Target, an HPt domain-containing protein from Bacteroidota: MATAEGDALVLDRDWLEGLVSDDSSILVELTQLFEEQSVALAGMLEQGAGCGDVMALRAAAHKLKGSAASMGLRSLSGQLEGLEKLLDAGGMSQEVVAQRCEGVRRELDAAIGELRDYVELRTKNE
Starting binder, a nanobody (VHH): DVQLVESGGGLVQPGGSLRLSCAASESTSDDIFDAWYRQGPGEQRELVAVILSGDMIYYADSVKGRFTISRDNAKNMVYLLMSNLRPEDTAVYYCNRGNEGPWGQGTQVTVSS

In silico complex, binder last:
């Protein structure tokens, strides 16, 4: 069984290193693109949770999950997968959905922080 | 175990165009990203273009404005349209999905007069 640390990994740096290789400018640009997209999608999640728009919630969760996974953001991607499955199952209370969206926002903040720290490390070493 | 097969490479003159194709052996609804890499002789593999699951697209500076990445999820295909090719674009081109191995054989692009 994987440890809680393995399941809660915020940023898989080895994964991201493989994607960007030796070019830290790629990492900077990808991080900026992710930050822009994720802020917009998080807003859509919060709006959908507030008005009960399950289709908008699911669409935003699906897109953010993919972008997070692409960037090696394992904990965030996992929480979004869980939210997507909850929405697919249906019958959830508005409070449960709001709770999950709040968790996603916290994980997104942690993910962006980890990405910024990694960018700082890579650009400082060049 | 998704298998990716690159095709469409060849010999072309400077200024020419090629379209590379990447065929996946199975569909994945949870695709993370689709990317093209290239590796020149004696060089490290470098990222050329990536299309993220959220439809964000990145291009390396060396290819911006000349290359276009696209995908057709219905066909499980990813494409790289290369135009205004230069000798420095000579490389083996690889597609990858999720930056996890194994890598395919790649497709050779040679830009030479």
């Amino acid at each position: 069984m994987a440890t809680a640390e393995g399941d809660a990994l915020v940023l898989d740096r080895d994964w991201l290193e493989g994607l960007v290789s030796d070019d830290s400018s790629i990492l900077v640009e990808l991080t900026q693109l992710f930050e822009e997209q994720s802020v917009a999608l998080a807003g859509m999640l919060e709006q959908g949770a507030g008005c009960g728009d399950v289709m908008a919630l699911r669409a935003a969760a699906h897109k953010l999950k993919g972008s997070a996974a692409s960037m090696g953001l394992r904990s965030l991607s996992g929480q979004l997968e869980g939210l997507e499955k909850l929405l697919d199952a249906g019958g959830m209370s508005q409070e449960v959905v709001a709770q999950r969206c709040e968790g996603v926002r916290r994980e997104l903040d942690a993910a962006i922080g980890e990405l910024r720290d990694y960018v700082e490390l890579r650009t400082k070493n060049e | 175990d998704v298998q990716l097969v690159e095709s469409g490479g060849g010999l072309v003159q400077p200024g020419g165009s090629l379209r590379l194709s990447c065929a996946a052996s199975e569909s994945t609804s949870d695709d993370i990203f689709d990317a093209w890499y290239r590796q020149g002789p004696g060089e490290q593999r470098e990222l050329v273009a990536v299309i993220l699951s959220g439809d964000m697209i990145y291009y390396a500076d060396s290819v911006k404005g000349r290359f276009t990445i696209s995908r057709d999820n219905a066909k499980n295909m990813v494409y790289l349209l290369m135009s205004n090719l230069r000798p420095e674009d000579t490389a083996v081109y690889y597609c990858n999905r999720g930056n996890e191995g194994p890598w395919g054989q790649g497709t050779q692009v040679t830009v030479s007069s």

HPt domains typically relay phosphoryl groups in bacterial signalling. Here the target offers the nanobody a mostly helical surface with a greasy core: W15, L19, I26, L30, L33, F34 and M71. Around it lie small or polar residues (G18, S21, Q37, H62, G66, S67, A69, S70) and charged ones: basic K63 and K65, acidic D23, E29 and E81. Binder residues are counted sequentially along the chain shown, not by an antibody numbering scheme.

In the starting model, binder I32 and F33 in CDR1 meet target W15, and F33 also reaches target L19 and S70. In CDR2, binder L52 touches target S70, S53 touches G66, M56 covers L33, F34 and Q37, and Y58 lies against I26 and E29. Framework L47 contacts target L19 and I26, framework K64 forms a salt bridge with target E29, and CDR3 N99 sits against target G18. All structures and binding outcomes here are computational estimates; none has been measured.

The first mutant is L52→W/S53→H, two neighbouring changes in CDR2. Under this variant, interaction with the target is predicted to be disfavoured, so the template stays as it was. W52 actually reaches more of the target than L52 did, touching L30 and M71 as well as S70. H53, however, only grazes G66, S67 and S70, and binder F33 loses S70. The bulk of the new side chains may be hard to accommodate, but the pair does not show which mutation is responsible.

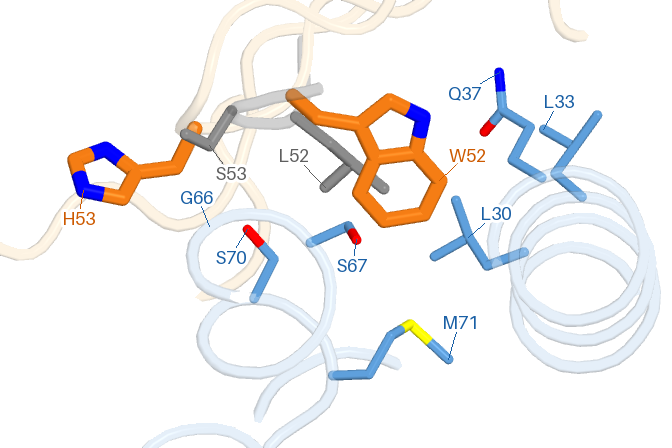
L52→W/S53→H, with the old side chains in gray, the new ones in orange and target residues L30, L33, Q37, G66, S67, S70 and M71 in blue. Dashes in these pictures mark polar contacts in a single prediction; the discussion ignores those that don't recur across predictions.

Next comes I32→V in CDR1, a trim from one greasy side chain to a smaller one. Compared with the template, its binding is predicted to be equivalent, and the template is kept. I32 rests on target W15, whereas V32 has no steady target contact, and F33 again loses S70. The shorter side chain probably reaches less far, yet the prediction hardly registers the loss, which suggests that I32 contributes little.

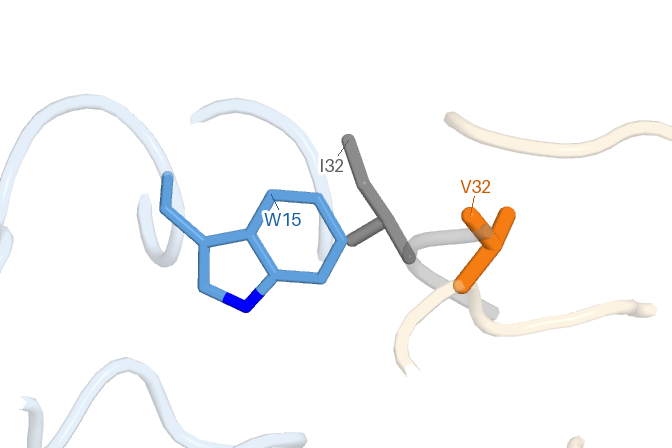
I32→V near target W15, with the old binder laid onto the new pose.

The mutant G54→T/N99→F changes one residue in CDR2 and one in CDR3. Benchmarked against the template, it ranks lower for predicted binding and is not carried forward. G54 lightly touches target Q37, K63 and S67, while N99 sits against target G18. Neither T54 nor F99 is placed with confidence in the new model. F99 also gives up a polar side chain for a greasy one, which may suit this spot less well, though the two effects cannot be separated here.

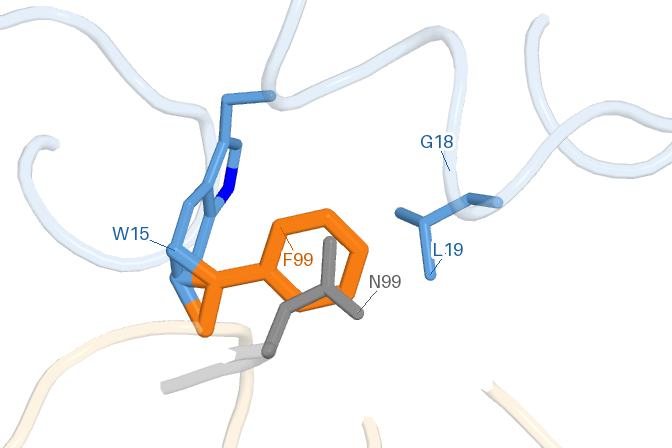
N99→F, from the double mutant, with target residues W15, G18 and L19.

S53→R places a long, positively charged side chain in CDR2. Scored against the target, it gives no predicted change in affinity, and the template is unchanged. Both S53 and R53 contact target G66. The pose shifts, and F33 loses target S70. Glycine offers no charged partner, so the added charge plausibly has little to gain from this contact.

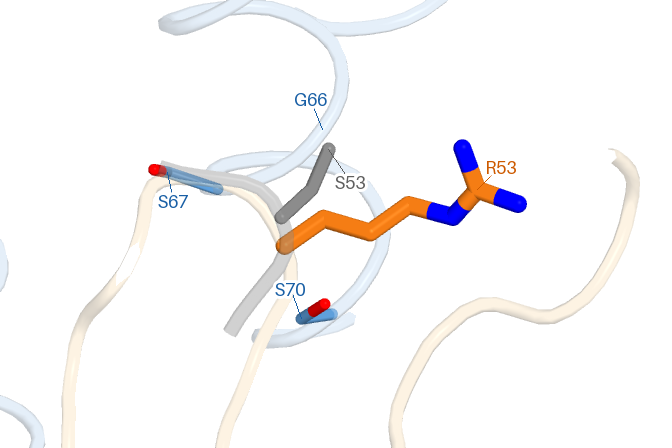
S53→R, with target residues G66, S67 and S70.

S53→D tests the opposite charge at the same position. Under this variant, interaction with the target is predicted to be essentially unaffected, so S53 remains in the template. D53 keeps the contact with target G66, and its backbone adds a hydrogen bond to target S70, while F33 loses its own contact with S70. Since neither charge moves the prediction, position 53 appears tolerant.

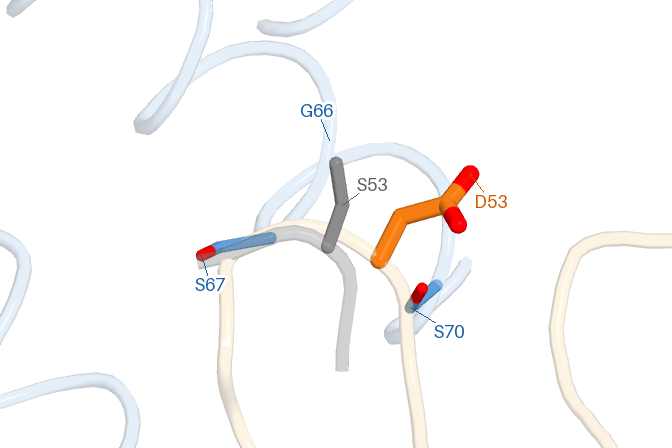
S53→D, with target residues G66, S67 and S70.

F33→M swaps an aromatic side chain in CDR1 for a flexible greasy one. Set against the template, its binding is predicted to be equivalent, and F33 is retained. M33 still covers target W15 and L19 but no longer touches S70. Both side chains are greasy, which probably explains why the main contacts survive.

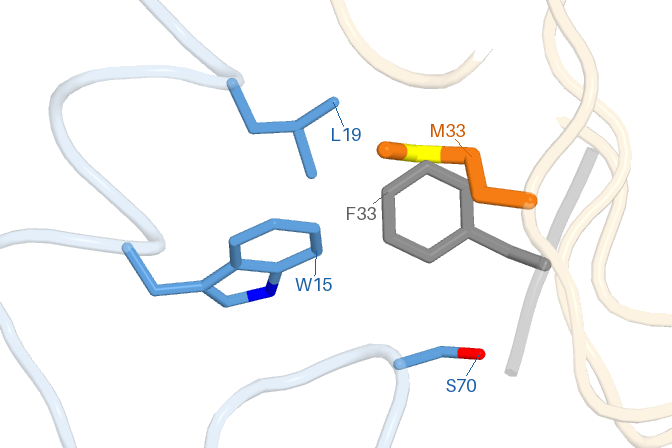
F33→M, with target residues W15, L19 and S70.

The mutant L52→E brings a negative charge into CDR2. Benchmarked against the template, it ranks lower for predicted binding, and L52 stays. L52 touches target S70; E52 has no confidently modelled position. A charged side chain without a defined partner is likely to be a poor exchange for a settled greasy one.

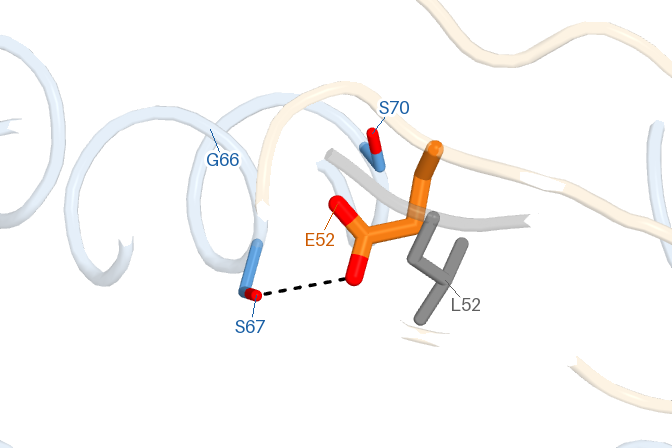
L52→E, with target residues G66, S67 and S70.

I32→Y returns to CDR1 with a larger, aromatic side chain. Scored against the target, it shows no predicted change in affinity, and the template holds. The side-chain contact with target W15 disappears, and the backbone of residue 32 instead forms a hydrogen bond to target S70. One contact may roughly offset the other. Together with I32→V, this suggests that neither size nor aromaticity matters much here.

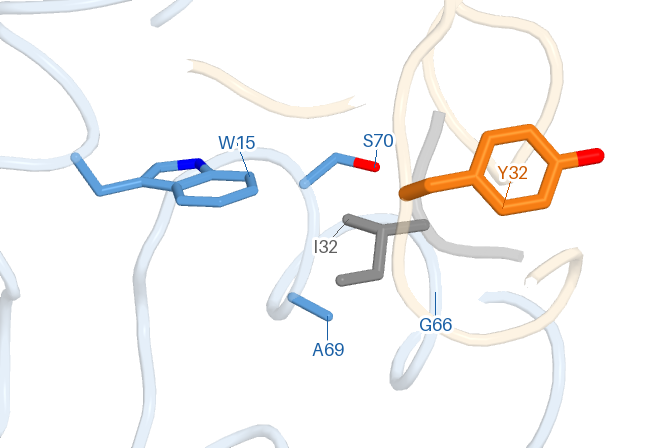
I32→Y, with target residues W15, G66, A69 and S70.

F33→P/L52→S combines a rigid residue in CDR1 with a small polar one in CDR2. Under this variant, interaction with the target is predicted to be favoured, and both mutations enter the template. P33 keeps W15 and S70 but gives up L19. S52 replaces a greasy contact with S70 by a hydrogen bond to target S67, a polar match that may help. Elsewhere, binder Y37 gains a hydrogen bond to the backbone of target L19, and M56 exchanges Q37 for M71. On the debit side, S53 loses G66, and binder D31 now lies near target E81, which has the same charge. The gain belongs to the pair, as neither mutation is tested alone.

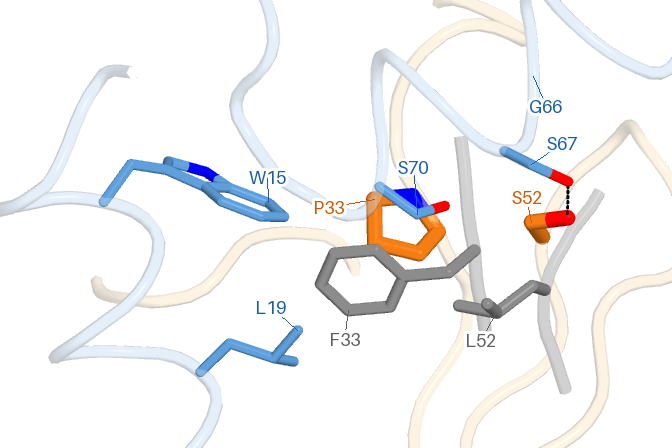
F33→P/L52→S, with target residues W15, L19, G66, S67 and S70.

D31→Y removes that negative charge from CDR1. Relative to the new template, predicted binding is equivalent, so D31 is kept. The like-charge proximity to target E81 goes, but Y31 finds no steady target contact of its own. Binder D34 gains a hydrogen bond to target S70, while P33 loses both W15 and S70. Relief from repulsion is plausibly balanced by the lost contacts.

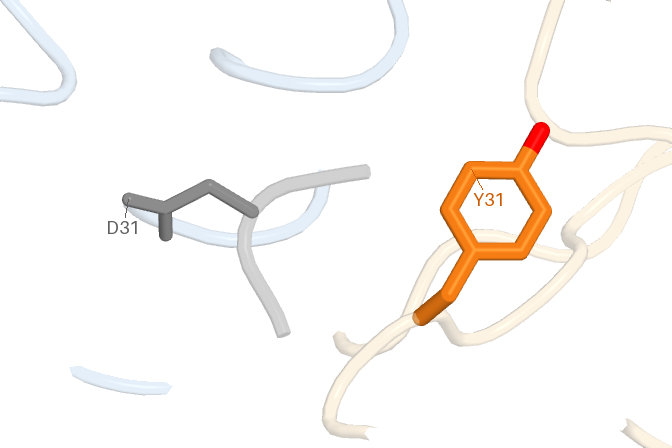
D31→Y, with the old binder laid onto the new pose and no target residue close enough to be drawn.

I57→T, in CDR2, exchanges a greasy side chain for a smaller, more polar one. Benchmarked against the template, it ranks lower for predicted binding, and I57 remains. Both I57 and T57 only graze target L33, and binder D31 even gains a contact with target A69. The listed contacts therefore do not explain the decline.

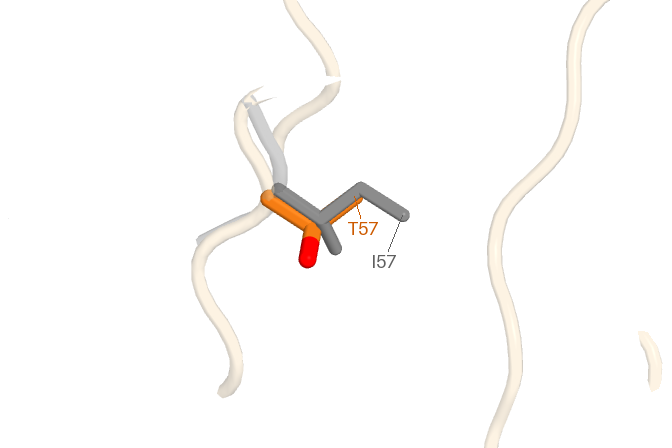
I57→T, with no target residue close enough to be drawn.

D31→Y/M56→F pairs the earlier CDR1 mutation with an aromatic side chain in CDR2. Scored against the target, it shows a predicted loss in affinity, and neither mutation is adopted. Y31 again lacks a steady contact. F56 covers target L30, L33, F34, Q37 and M71, whereas M56 touches L33, F34, S67 and M71. Binder D55 also gains a salt bridge with target K63. These contacts look favourable, so they do not account for the result. D31→Y alone was neutral, which points towards M56→F or the combination as the source of the loss in this template.

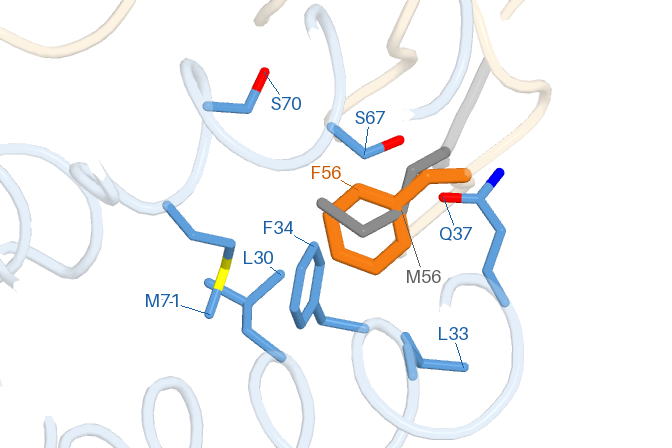
M56→F, from the double mutant, with target residues L30, L33, F34, Q37, S67, S70 and M71.

G54→S adds just a small side chain to a CDR2 glycine. Under this variant, interaction with the target is predicted to be strongly disfavoured, and G54 stays. The backbone of G54 forms a hydrogen bond to target Q37; with serine that bond is absent, and S54 is not confidently placed. Even a small side chain may be too much at this position.

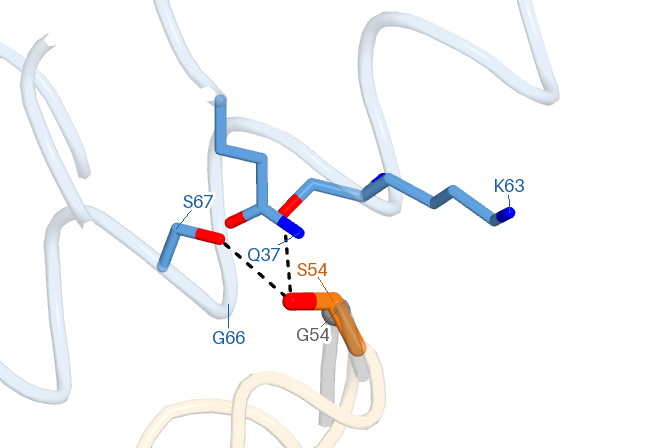
G54→S, with target residues Q37, K63, G66 and S67.

Y58→F, also in CDR2, removes a hydroxyl and leaves the aromatic ring. Compared with the template, its binding is predicted to be better, and F58 is carried forward. Both side chains contact the same target residues: I26, E29, L30 and L33. Three of those four are greasy, so the less polar phenylalanine is plausibly the better match. Binder D30 gains a salt bridge with target K65, and M56 regains Q37, while the hydrogen bonds from S52 to S67 and from the G54 backbone to Q37 are lost.

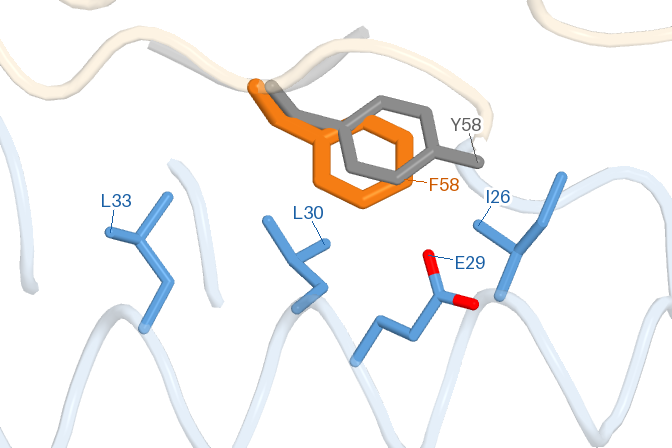
Y58→F, with target residues I26, E29, L30 and L33.

G98→R puts a long, charged side chain into CDR3. Benchmarked against the updated template, it ranks lower for predicted binding and is left out. G98 lightly touches target W15 and L19; R98 only grazes W15. The hydrogen bonds from S52 to S67 and from the G54 backbone to Q37 return, but D30 trades its salt bridge with K65 for contact with target H62, and Y37 loses its bond to L19. A polar side chain probably has little to gain beside greasy W15 and L19.

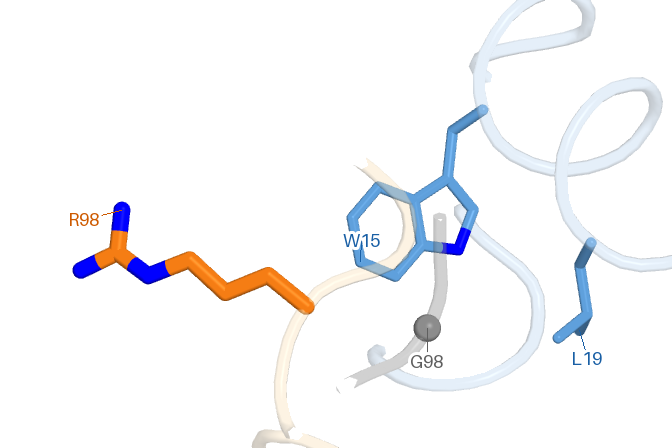
G98→R, with target residues W15 and L19.

G54→P/G98→R keeps that CDR3 mutation and adds a rigid residue in CDR2. Scored against the target, it shows a large predicted loss in affinity, and the template is retained. P54 has no steady target contact, where G54 lightly touched H62, K63 and G66. R98 now sits firmly against W15. Binder D31 takes over the salt bridge with K65 from D30 and moves away from E81, and V50 gains L19. Because G98→R alone was less damaging, proline probably adds to the harm, in keeping with a poor tolerance for side chains at position 54.

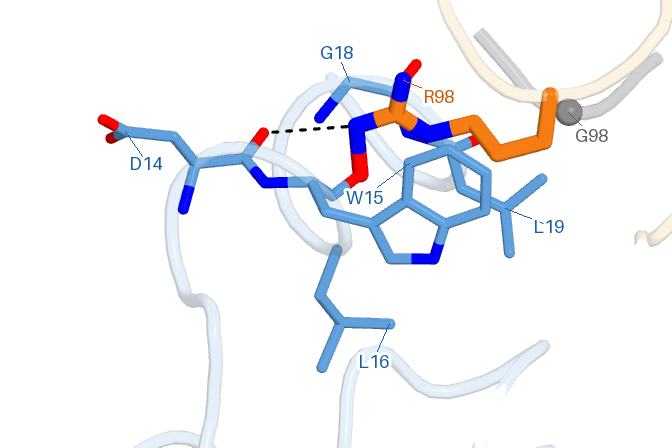
G98→R, from the double mutant, with target residues D14, W15, L16, G18 and L19.

G98→N tries a shorter, uncharged polar side chain in CDR3. Under this variant, interaction with the target is predicted to be disfavoured, so G98 remains. N98 makes fuller contact with target W15 and L19 than glycine does, and the S52–S67 and G54 backbone–Q37 hydrogen bonds return. Against that, D30 loses its packing on K65, and M56 loses Q37. More contact does not guarantee a better match; as with arginine, polarity beside two greasy residues may be the drawback.

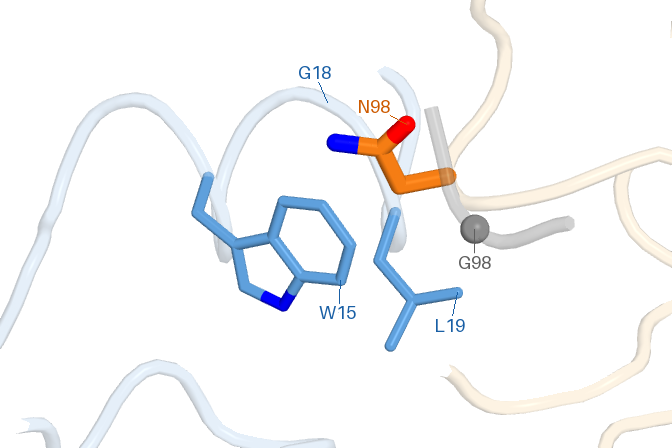
G98→N, with target residues W15, G18 and L19.

M56→F reappears in CDR2, this time alone and beside F58. Compared with the template, its binding is predicted to be better, and F56 is adopted. M56 spreads over target L33, F34, Q37, S67 and M71; F56 settles on L30, L33, S67 and S70. Binder Y37 gains contact with L19, and S52 gains a hydrogen bond to S70, although D30 loses K65. An aromatic side chain plausibly suits the greasy L30 and L33. The earlier pairing with D31→Y fared worse in a template that still had Y58, so the benefit appears to depend on context.

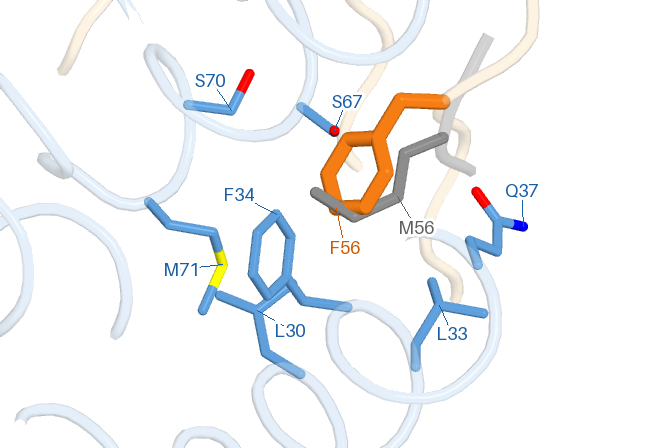
M56→F, with target residues L30, L33, F34, Q37, S67, S70 and M71.

The last template is the overall best. It carries F33→P, L52→S, M56→F and Y58→F, and is predicted to bind far better than the starting nanobody, with moderate confidence in the modelled interface.

Best design: DVQLVESGGGLVQPGGSLRLSCAASESTSDDIPDAWYRQGPGEQRELVAVISSGDFIFYADSVKGRFTISRDNAKNMVYLLMSNLRPEDTAVYYCNRGNEGPWGQGTQVTVSS

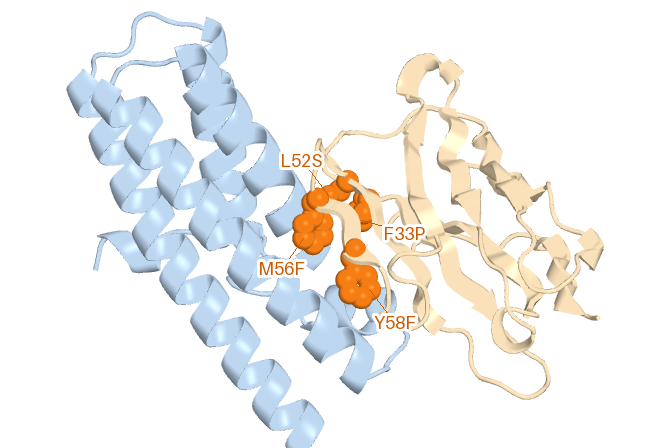
The whole complex, with the target in pale blue, the binder in pale orange and the side chains that differ from the start, at positions 33, 52, 56 and 58, as orange spheres.

What this target wants, according to the predictions, is a greasy centre with polar contacts around it. Binder F56 and F58 carry much of that centre, meeting target L30 and L33 together, with F58 also reaching I26 and E29. Position 58 favors an aromatic ring without a hydroxyl. Position 56 can favor phenylalanine too, but only the version tested alone beside F58 improved the prediction.

Position 52 seems to want something small and polar: S52 bonds to target S70 and to the backbone of G66, while glutamate, and tryptophan paired with H53, fared worse. P33 rests on W15 and S70, but it arrived together with S52, so their credit stays shared. L47 and Y37 support the L19 side, Y37 also bonding to the L19 backbone. In CDR3, N99 bonds to the backbone of G18, which makes its polar side chain worth keeping; the only replacement tried, phenylalanine, was tested alongside G54→T.

The clearest warning concerns G54: serine was strongly disfavoured, and both threonine and proline appeared in losing pairs. G98 is also best left as glycine, since arginine and asparagine both lowered predicted binding. I57 is better kept than changed to threonine, for reasons the contacts do not show. Positions 32 and 53 look tolerant and offer little leverage.

Charge needs placing with care. An acidic residue in CDR1 can pair with target K65, as D31 does in the best design, but D31 also lies near acidic E81, and E46 lies near D23. Removing the charge at D31 brought no gain by itself, so the predictions favor keeping the K65 pairing while avoiding further negative charge near E81, D23 and E29.